The target is a bacterial protein containing a DUF1905 domain. The site considered here is built mainly from beta strands, with adjoining loops and a short stretch of helix, and the binder was an antibody Fv.

Target sequence: MEWTWVGEIVEWRGPSPHHFVMTPDFVSLALREISPALTYGWGAIPVEVVLGATTFTTSLFPRGHDYAVPLKLAVRSAEGVSLGDRVHIAIRVRT

Starting antibody: VH: QVQLQESGPGLVAPSQSLSITCTVSGFSLTKNGVNWVRQPPGKGLEWLGMIKADGSTKYNSALKSRLSISKDNSKSQVFLKMNSLHTDDTARYYCARFGIDGTDYWGQGTTVTVSS VL: DIVLTQSPASLSASVGETVTITCRASGNIFGTLAWYQQKQGKSPQLLVYYADNLFDGVPSRFSGSGSGTQYSLKINSLQPDDFGSYYCQHFVDTLTFGGGTKLEIK

Co-folded model of the target and the binder:
Amino acid sequence: MEWTWVGEIVEWRGPSPHHFVMTPDFVSLALREISPALTYGWGAIPVEVVLGATTFTTSLFPRGHDYAVPLKLAVRSAEGVSLGDRVHIAIRVRT
Amino acid sequence: QVQLQESGPGLVAPSQSLSITCTVSGFSLTKNGVNWVRQPPGKGLEWLGMIKADGSTKYNSALKSRLSISKDNSKSQVFLKMNSLHTDDTARYYCARFGIDGTDYWGQGTTVTVSS
Amino acid sequence: DIVLTQSPASLSASVGETVTITCRASGNIFGTLAWYQQKQGKSPQLLVYYADNLFDGVPSRFSGSGSGTQYSLKINSLQPDDFGSYYCQHFVDTLTFGGGTKLEIK
Repeated sequence: MEWTWVGEIVEWRGPSPHHFVMTPDFVSLALREISPALTYGWGAIPVEVVLGATTFTTSLFPRGHDYAVPLKLAVRSAEGVSLGDRVHIAIRVRT
Repeated sequence: QVQLQESGPGLVAPSQSLSITCTVSGFSLTKNGVNWVRQPPGKGLEWLGMIKADGSTKYNSALKSRLSISKDNSKSQVFLKMNSLHTDDTARYYCARFGIDGTDYWGQGTTVTVSS
Repeated sequence: DIVLTQSPASLSASVGETVTITCRASGNIFGTLAWYQQKQGKSPQLLVYYADNLFDGVPSRFSGSGSGTQYSLKINSLQPDDFGSYYCQHFVDTLTFGGGTKLEIK
């Protein structure tokens, strides 16, 4: 279970700023079909991510009908990307 | 327009060090990484390493002990240093931008010959 | 480092033929693969990124495919300008290249 797409870095409106890229429809649909088998009870999905030349692990969190790919500051700094930038994301579900 | 240009010594003696400068224009080194790639005569491409936007580096594991990559963002320059040269290090050396589409813009390359 | 193995190492073909070049990774690179063309005496040029996306200005007779550890570049209806060397590259942890495929005119 692996996908690639181009997404925009967006900010979450909440008590603290968070940066993420949303999954597109075809990824969101696929993840919803497998999420009961892969989650530990809250819908979070463990993944390995490649953004540019940086590989990292995180968990996808459901948001509406889609999933959010969190982008930590260390990752954004390494790749020189910021809010509003379009980035190529590759993810692989970890089992 | 994006451009990269390598400047190197041409001829270097074995056991000495190689220094090559990549001068870039049309993009910021704070927004994109830069790869170093070499090609020995008649052979394939060998990735040497890269420097990322934040100045962190990655190296080809086989060459890591001899390589150093650094940059000066204000001068738009990236530097490759390779120590302990031997004749097998004879190659054309390229710098190339790592952008959203991968390694998308390449310099012309500079030839380095390691010979006594 | 992940090793990319290209096949074949060399290939002879005629204008108008369709050819396929393969790139196999020693570990999962989950679509982070690019293809390059290098004509004799020139710098490499990007053809395909992220397995199946054509770079701007690349003719549609080139196509990439694959996932996981198995990837291919297909060139339909070969033109004289397509002869040269082809390389794959991945982006997981390191950014190493495959060994190359030399495409020669028959």

All structures and binding outcomes below were predicted by computer, and none was measured in an assay. Numbering runs sequentially along each chain. Antibody residues are labelled heavy or light, and unlabelled residues belong to the target.

In the starting model, CDR-H2 reached the loop around target A53 and the helix from S77 to E79, while heavy K31 formed a salt bridge with D85. The light chain lay across the strands, with light F30 over the patch from E48 to R92 and light Y50 against T4 and H88. Each mutant was compared with the parent sequence, meaning the best design up to that point.

Heavy A53→D with light D93→N was predicted to weaken binding greatly, and the complex could not be modelled reliably. Heavy A53 had made a backbone hydrogen bond with A78 and touched E79, while light D93 had bonded through its backbone to T55. An aspartate beside E79 might be repelled, but the two mutations were not tested separately.

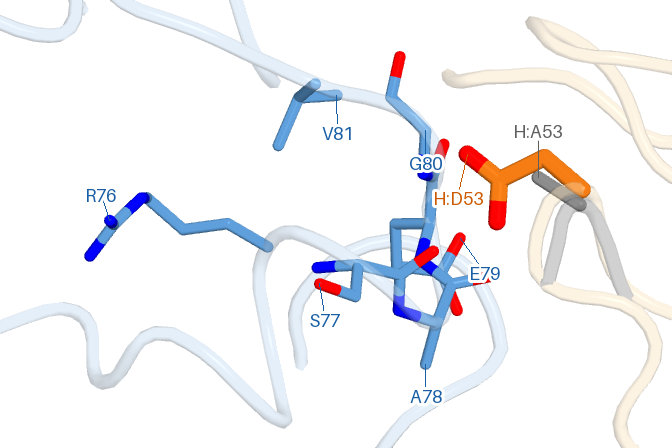
Heavy A53→D laid onto the parent's pose near target A78, E79 and G80, with the old side chain gray, the new one orange and target residues blue. Throughout, dashed lines are the polar contacts of just the one model drawn; the text follows the consensus of the predictions, so the two can differ.

With light F91→L, computed binding went up. Both side chains, in CDR-L3, only grazed V50, G52 and T55, so local contacts offered little explanation. Elsewhere, heavy D54 gained a hydrogen bond to the backbone of A78, perhaps because the smaller residue let the Fv settle differently. This mutant became the parent sequence.

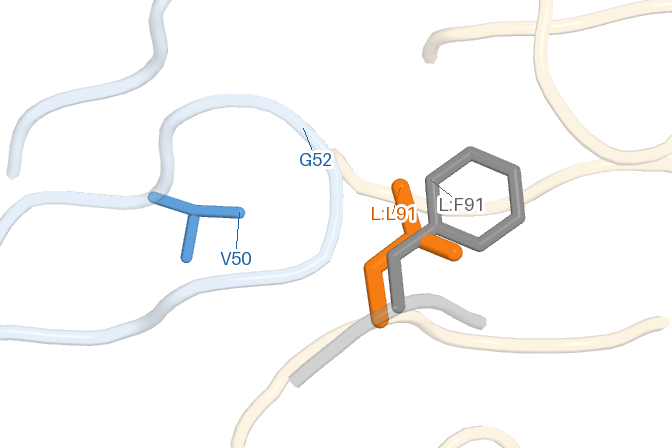
Light F91→L beside target V50 and G52.

Predicted affinity decreased sharply for heavy K58→R with light Y50→A. The lysine had donated a hydrogen bond to the backbone of target A53, whereas arginine found no stable partner. In CDR-L2, the tyrosine had rested against T4 and H88, but alanine only brushed H88. Either loss could have mattered.

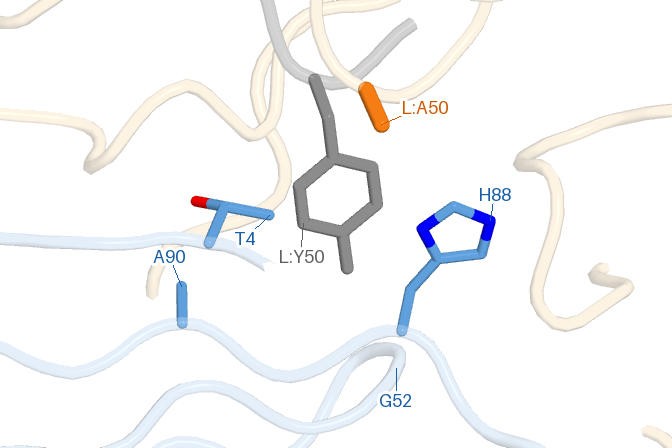
Light Y50→A near target T4 and H88.

Heavy D54→N with light F30→L was predicted to weaken binding. The asparagine stayed against S77 and A78, trading a hydrogen bond with A78 for bonds with S77. In CDR-L1, leucine kept I91 and R92 but gave up the phenylalanine's contacts with E2, E48, V50 and A90. Poorer coverage of the strands may have contributed in this background.

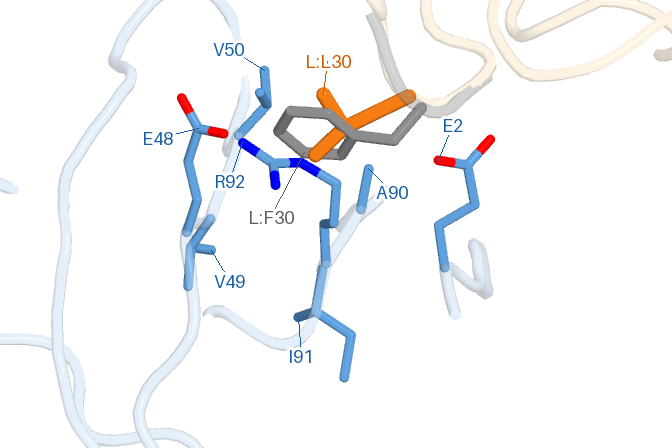
Light F30→L among target E2, E48, V50, A90, I91 and R92.

Light L95→Y was predicted to be severely damaging, leaving no trustworthy binding arrangement. The leucine had touched target A53, which was also surrounded by heavy M50, K52, K58 and F98. A long, rigid tyrosine probably did not fit this crowded spot between the chains.

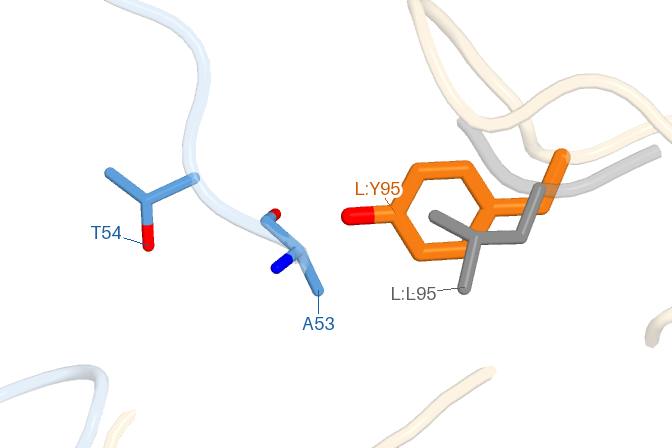
Light L95→Y superimposed on the parent's pose beside target A53 and T54.

For light N28→R, computed binding was essentially unchanged, and the parent sequence was kept. The asparagine had hydrogen-bonded to E2 and touched R92. Arginine lost the bond and stayed against R92, bringing like charges together. That this cost so little suggested a forgiving position.

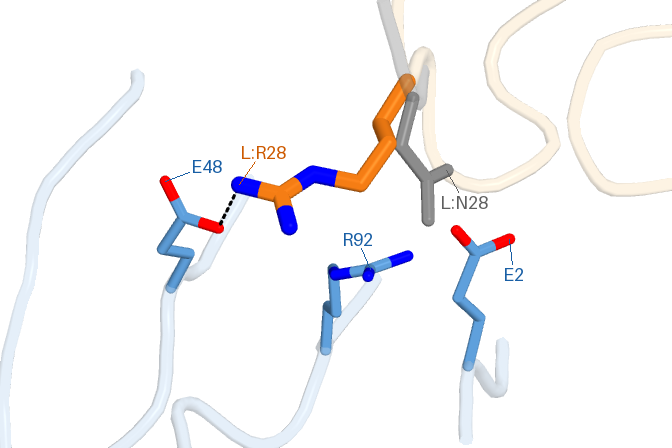
Light N28→R near target E2, E48 and R92.

Heavy I100→F with light Y49→H was predicted to be tolerated, with no gain that would replace the parent sequence. In CDR-H3, the isoleucine had touched V87, and the larger ring also reached V6, R86 and H88. Histidine preserved the framework tyrosine's contact with H88. Heavy A53 lost E79 and light Y50 lost T4, however, which may have offset the added surface.

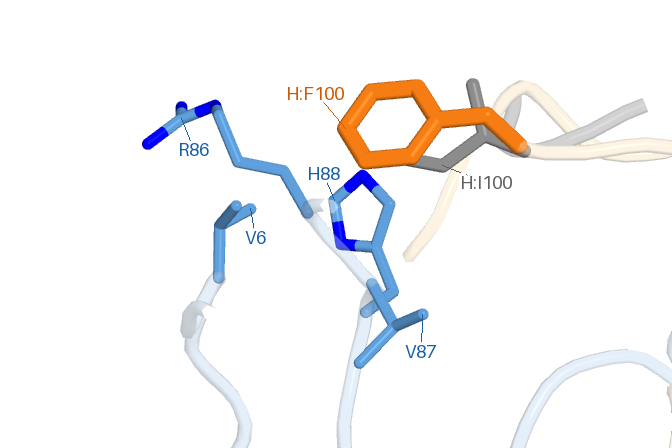
Heavy I100→F beside target V6, R86, V87 and H88.

Computed binding went down steeply with heavy K52→M and light F30→L, and the antibody had no dependable placement. The lysine had hydrogen-bonded to T54 and the backbone of target A53 while lying against A78. The phenylalanine had covered the strands around V50 and R92. Both chains were thus altered at well-connected positions.

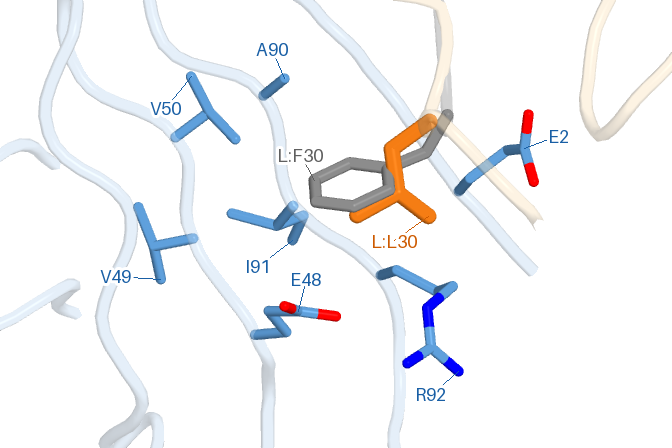
Light F30→L overlaid on the parent's pose near target E48, V50, I91 and R92.

Heavy K52→M alone was also predicted to weaken binding drastically, again without a credible complex. This mutation was therefore sufficient for such a loss. Methionine resembles lysine's hydrocarbon stem but lacks its charged, hydrogen-donating tip, so the polar interactions at the target's loop were probably what mattered.

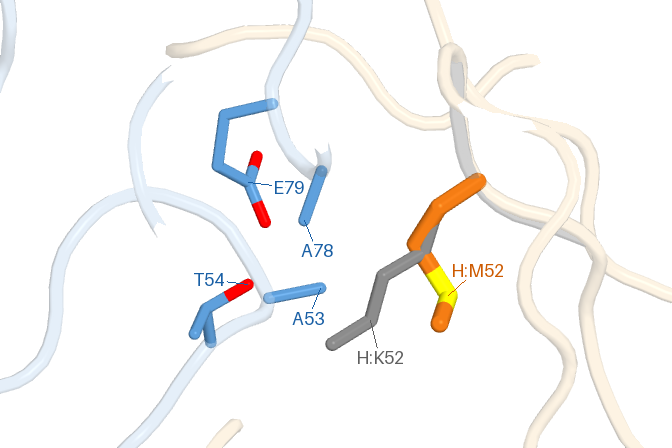
Heavy K52→M placed on the parent's pose among target A53, T54, A78 and E79.

With light N28→Y and light Y49→S, predicted affinity increased. The new tyrosine gave up the hydrogen bond to E2 but lay against R92, and aromatic rings often pair well with arginine. Serine let go of H88, while heavy I100 gained contact with R86 and light F30 lost E2 and A90. Neither mutation could be credited alone, and both were carried into the new parent sequence.

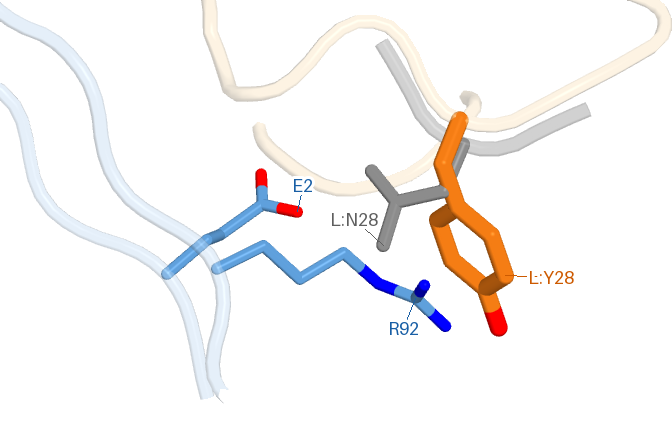
Light N28→Y near target E2 and R92.

Heavy A53→V with the reversion light Y28→N left predicted affinity about level, so neither was adopted. Valine kept the backbone bond with A78 and the contact with E79, and also reached G80. Asparagine regained its bond to E2 while still touching R92. The light-chain tyrosine thus seemed dispensable, unless the valine compensated for its removal.

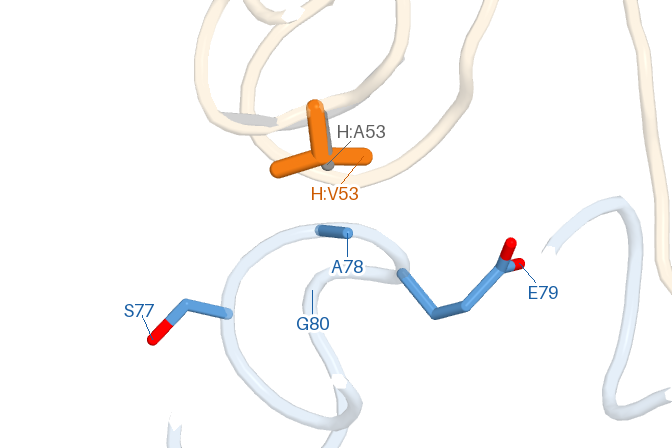
Heavy A53→V beside target A78, E79 and G80.

Light Y50→S was predicted to be highly damaging. Serine formed a hydrogen bond to H88, as did heavy D101, but the ring's contacts with T4 and H88 were gone. Together with the earlier alanine mutant, this suggested that the surface needed a broad side chain lying across it, and that new hydrogen bonds were a poor substitute.

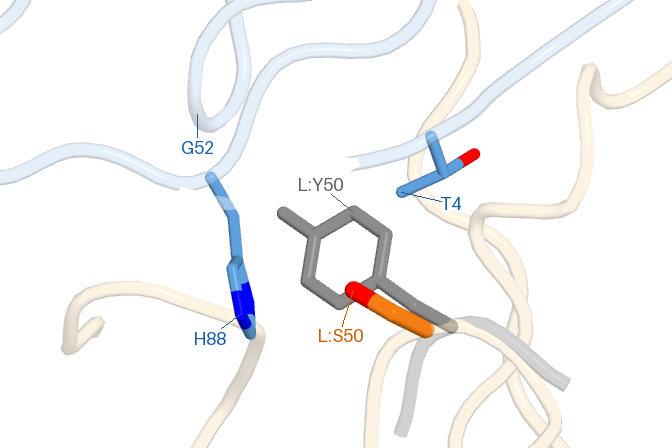
Light Y50→S near target T4 and H88.

Combining heavy K52→E with light F30→V made predicted affinity decrease markedly, and no convincing complex emerged. Glutamate reversed the charge and could not donate the lysine's hydrogen bonds to target A53 and T54. Valine offered less reach than the ring that had touched E48, V50 and R92. The methionine result made the lysine a likely cause, though a cost from valine could not be excluded.

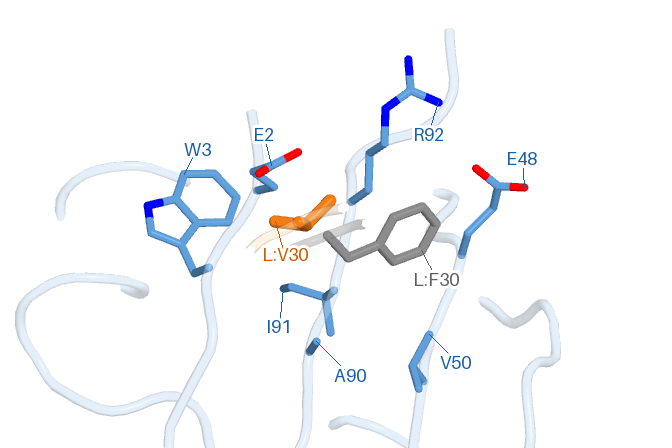
Light F30→V laid onto the parent's pose near target E48, V50 and R92.

Heavy D54→N with light F30→L, now applied to a parent sequence carrying light Y28 and S49, was predicted to strengthen binding. Asparagine touched S77 and A78, as aspartate had. Leucine lost V50 but kept E48 and R92 and added A90 and I91, while light D93 regained its backbone bond to T55. The same pair had weakened predicted binding earlier, when leucine covered less of the strands, so its effect apparently depended on the surrounding sequence. Both mutations entered the parent sequence.

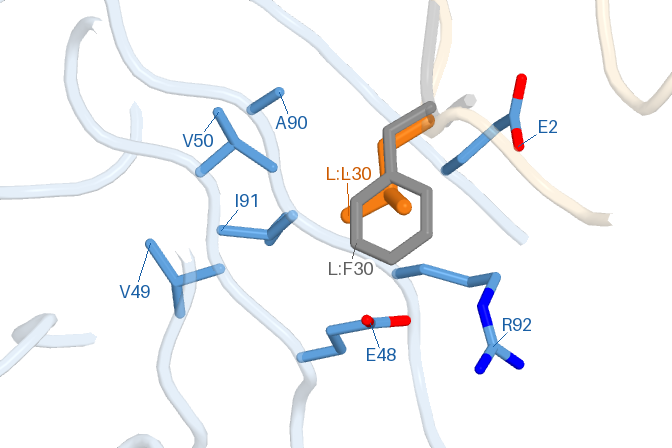
Light F30→L among target E48, A90, I91 and R92.

For heavy K58→P with light Y50→E, computed binding went far down, and the model gave no reliable docking. Proline could not supply the lysine's hydrogen bond to target A53 and may have distorted CDR-H2. Glutamate replaced the ring against T4 and H88 with a flexible, charged side chain. Their separate costs were unknown.

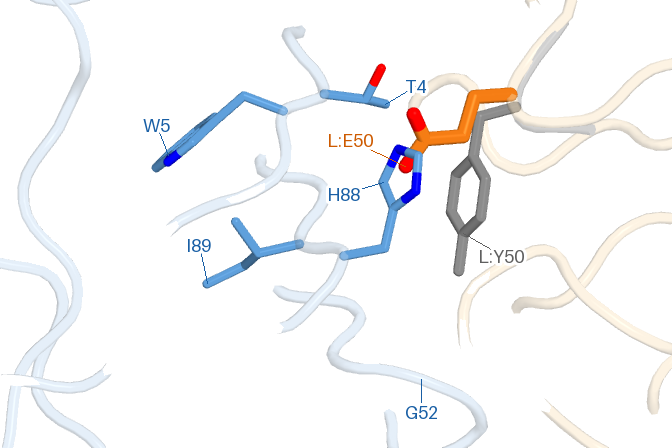
Light Y50→E superimposed on the parent's pose near target T4 and H88.

The best design overall carried heavy D54→N with light N28→Y, F30→L, Y49→S and F91→L. Its predicted binding was far stronger than that of the starting antibody, and its interface was modelled with confidence.

Final antibody: VH: QVQLQESGPGLVAPSQSLSITCTVSGFSLTKNGVNWVRQPPGKGLEWLGMIKANGSTKYNSALKSRLSISKDNSKSQVFLKMNSLHTDDTARYYCARFGIDGTDYWGQGTTVTVSS VL: DIVLTQSPASLSASVGETVTITCRASGYILGTLAWYQQKQGKSPQLLVSYADNLFDGVPSRFSGSGSGTQYSLKINSLQPDDFGSYYCQHLVDTLTFGGGTKLEIK

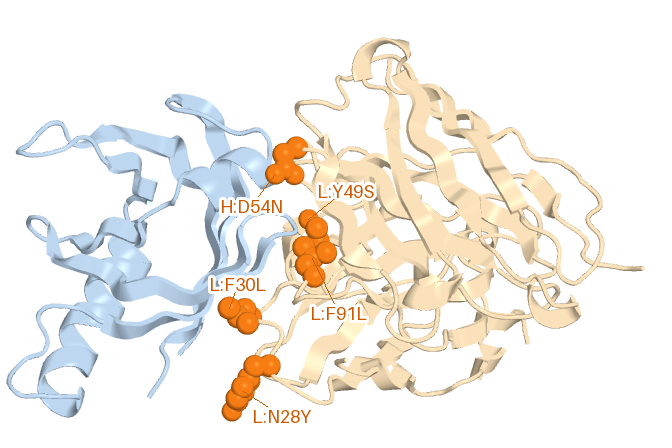
The final complex, with the target pale blue, the antibody pale orange and the side chains that differ from the start shown as orange spheres.

For this target, the predictions favored lysine at heavy 52, hydrogen-bonding to the loop at target A53 and T54, and tyrosine at light 50, covering T4 and H88. They also favored leucine over tyrosine at light 95, and leucine over phenylalanine at light 91. Lysine at heavy 58 seemed worth keeping, although it was only changed alongside light Y50. Heavy K31's salt bridge with D85 and heavy F98's contact with the loop persisted but were never tested.

Elsewhere the models allowed more choice. Heavy 53 accepted a small nonpolar residue beside the helix, heavy 100 accepted either isoleucine or phenylalanine, and light 28 and 49 took varied side chains. Light 30 suited a sizeable hydrophobic residue, with leucine favored only together with heavy N54 and in the later background. The predictions argued against removing the amine at heavy 52, losing the ring at light 50, adding bulk at light 95 and, more tentatively, placing an acidic residue next to target E79.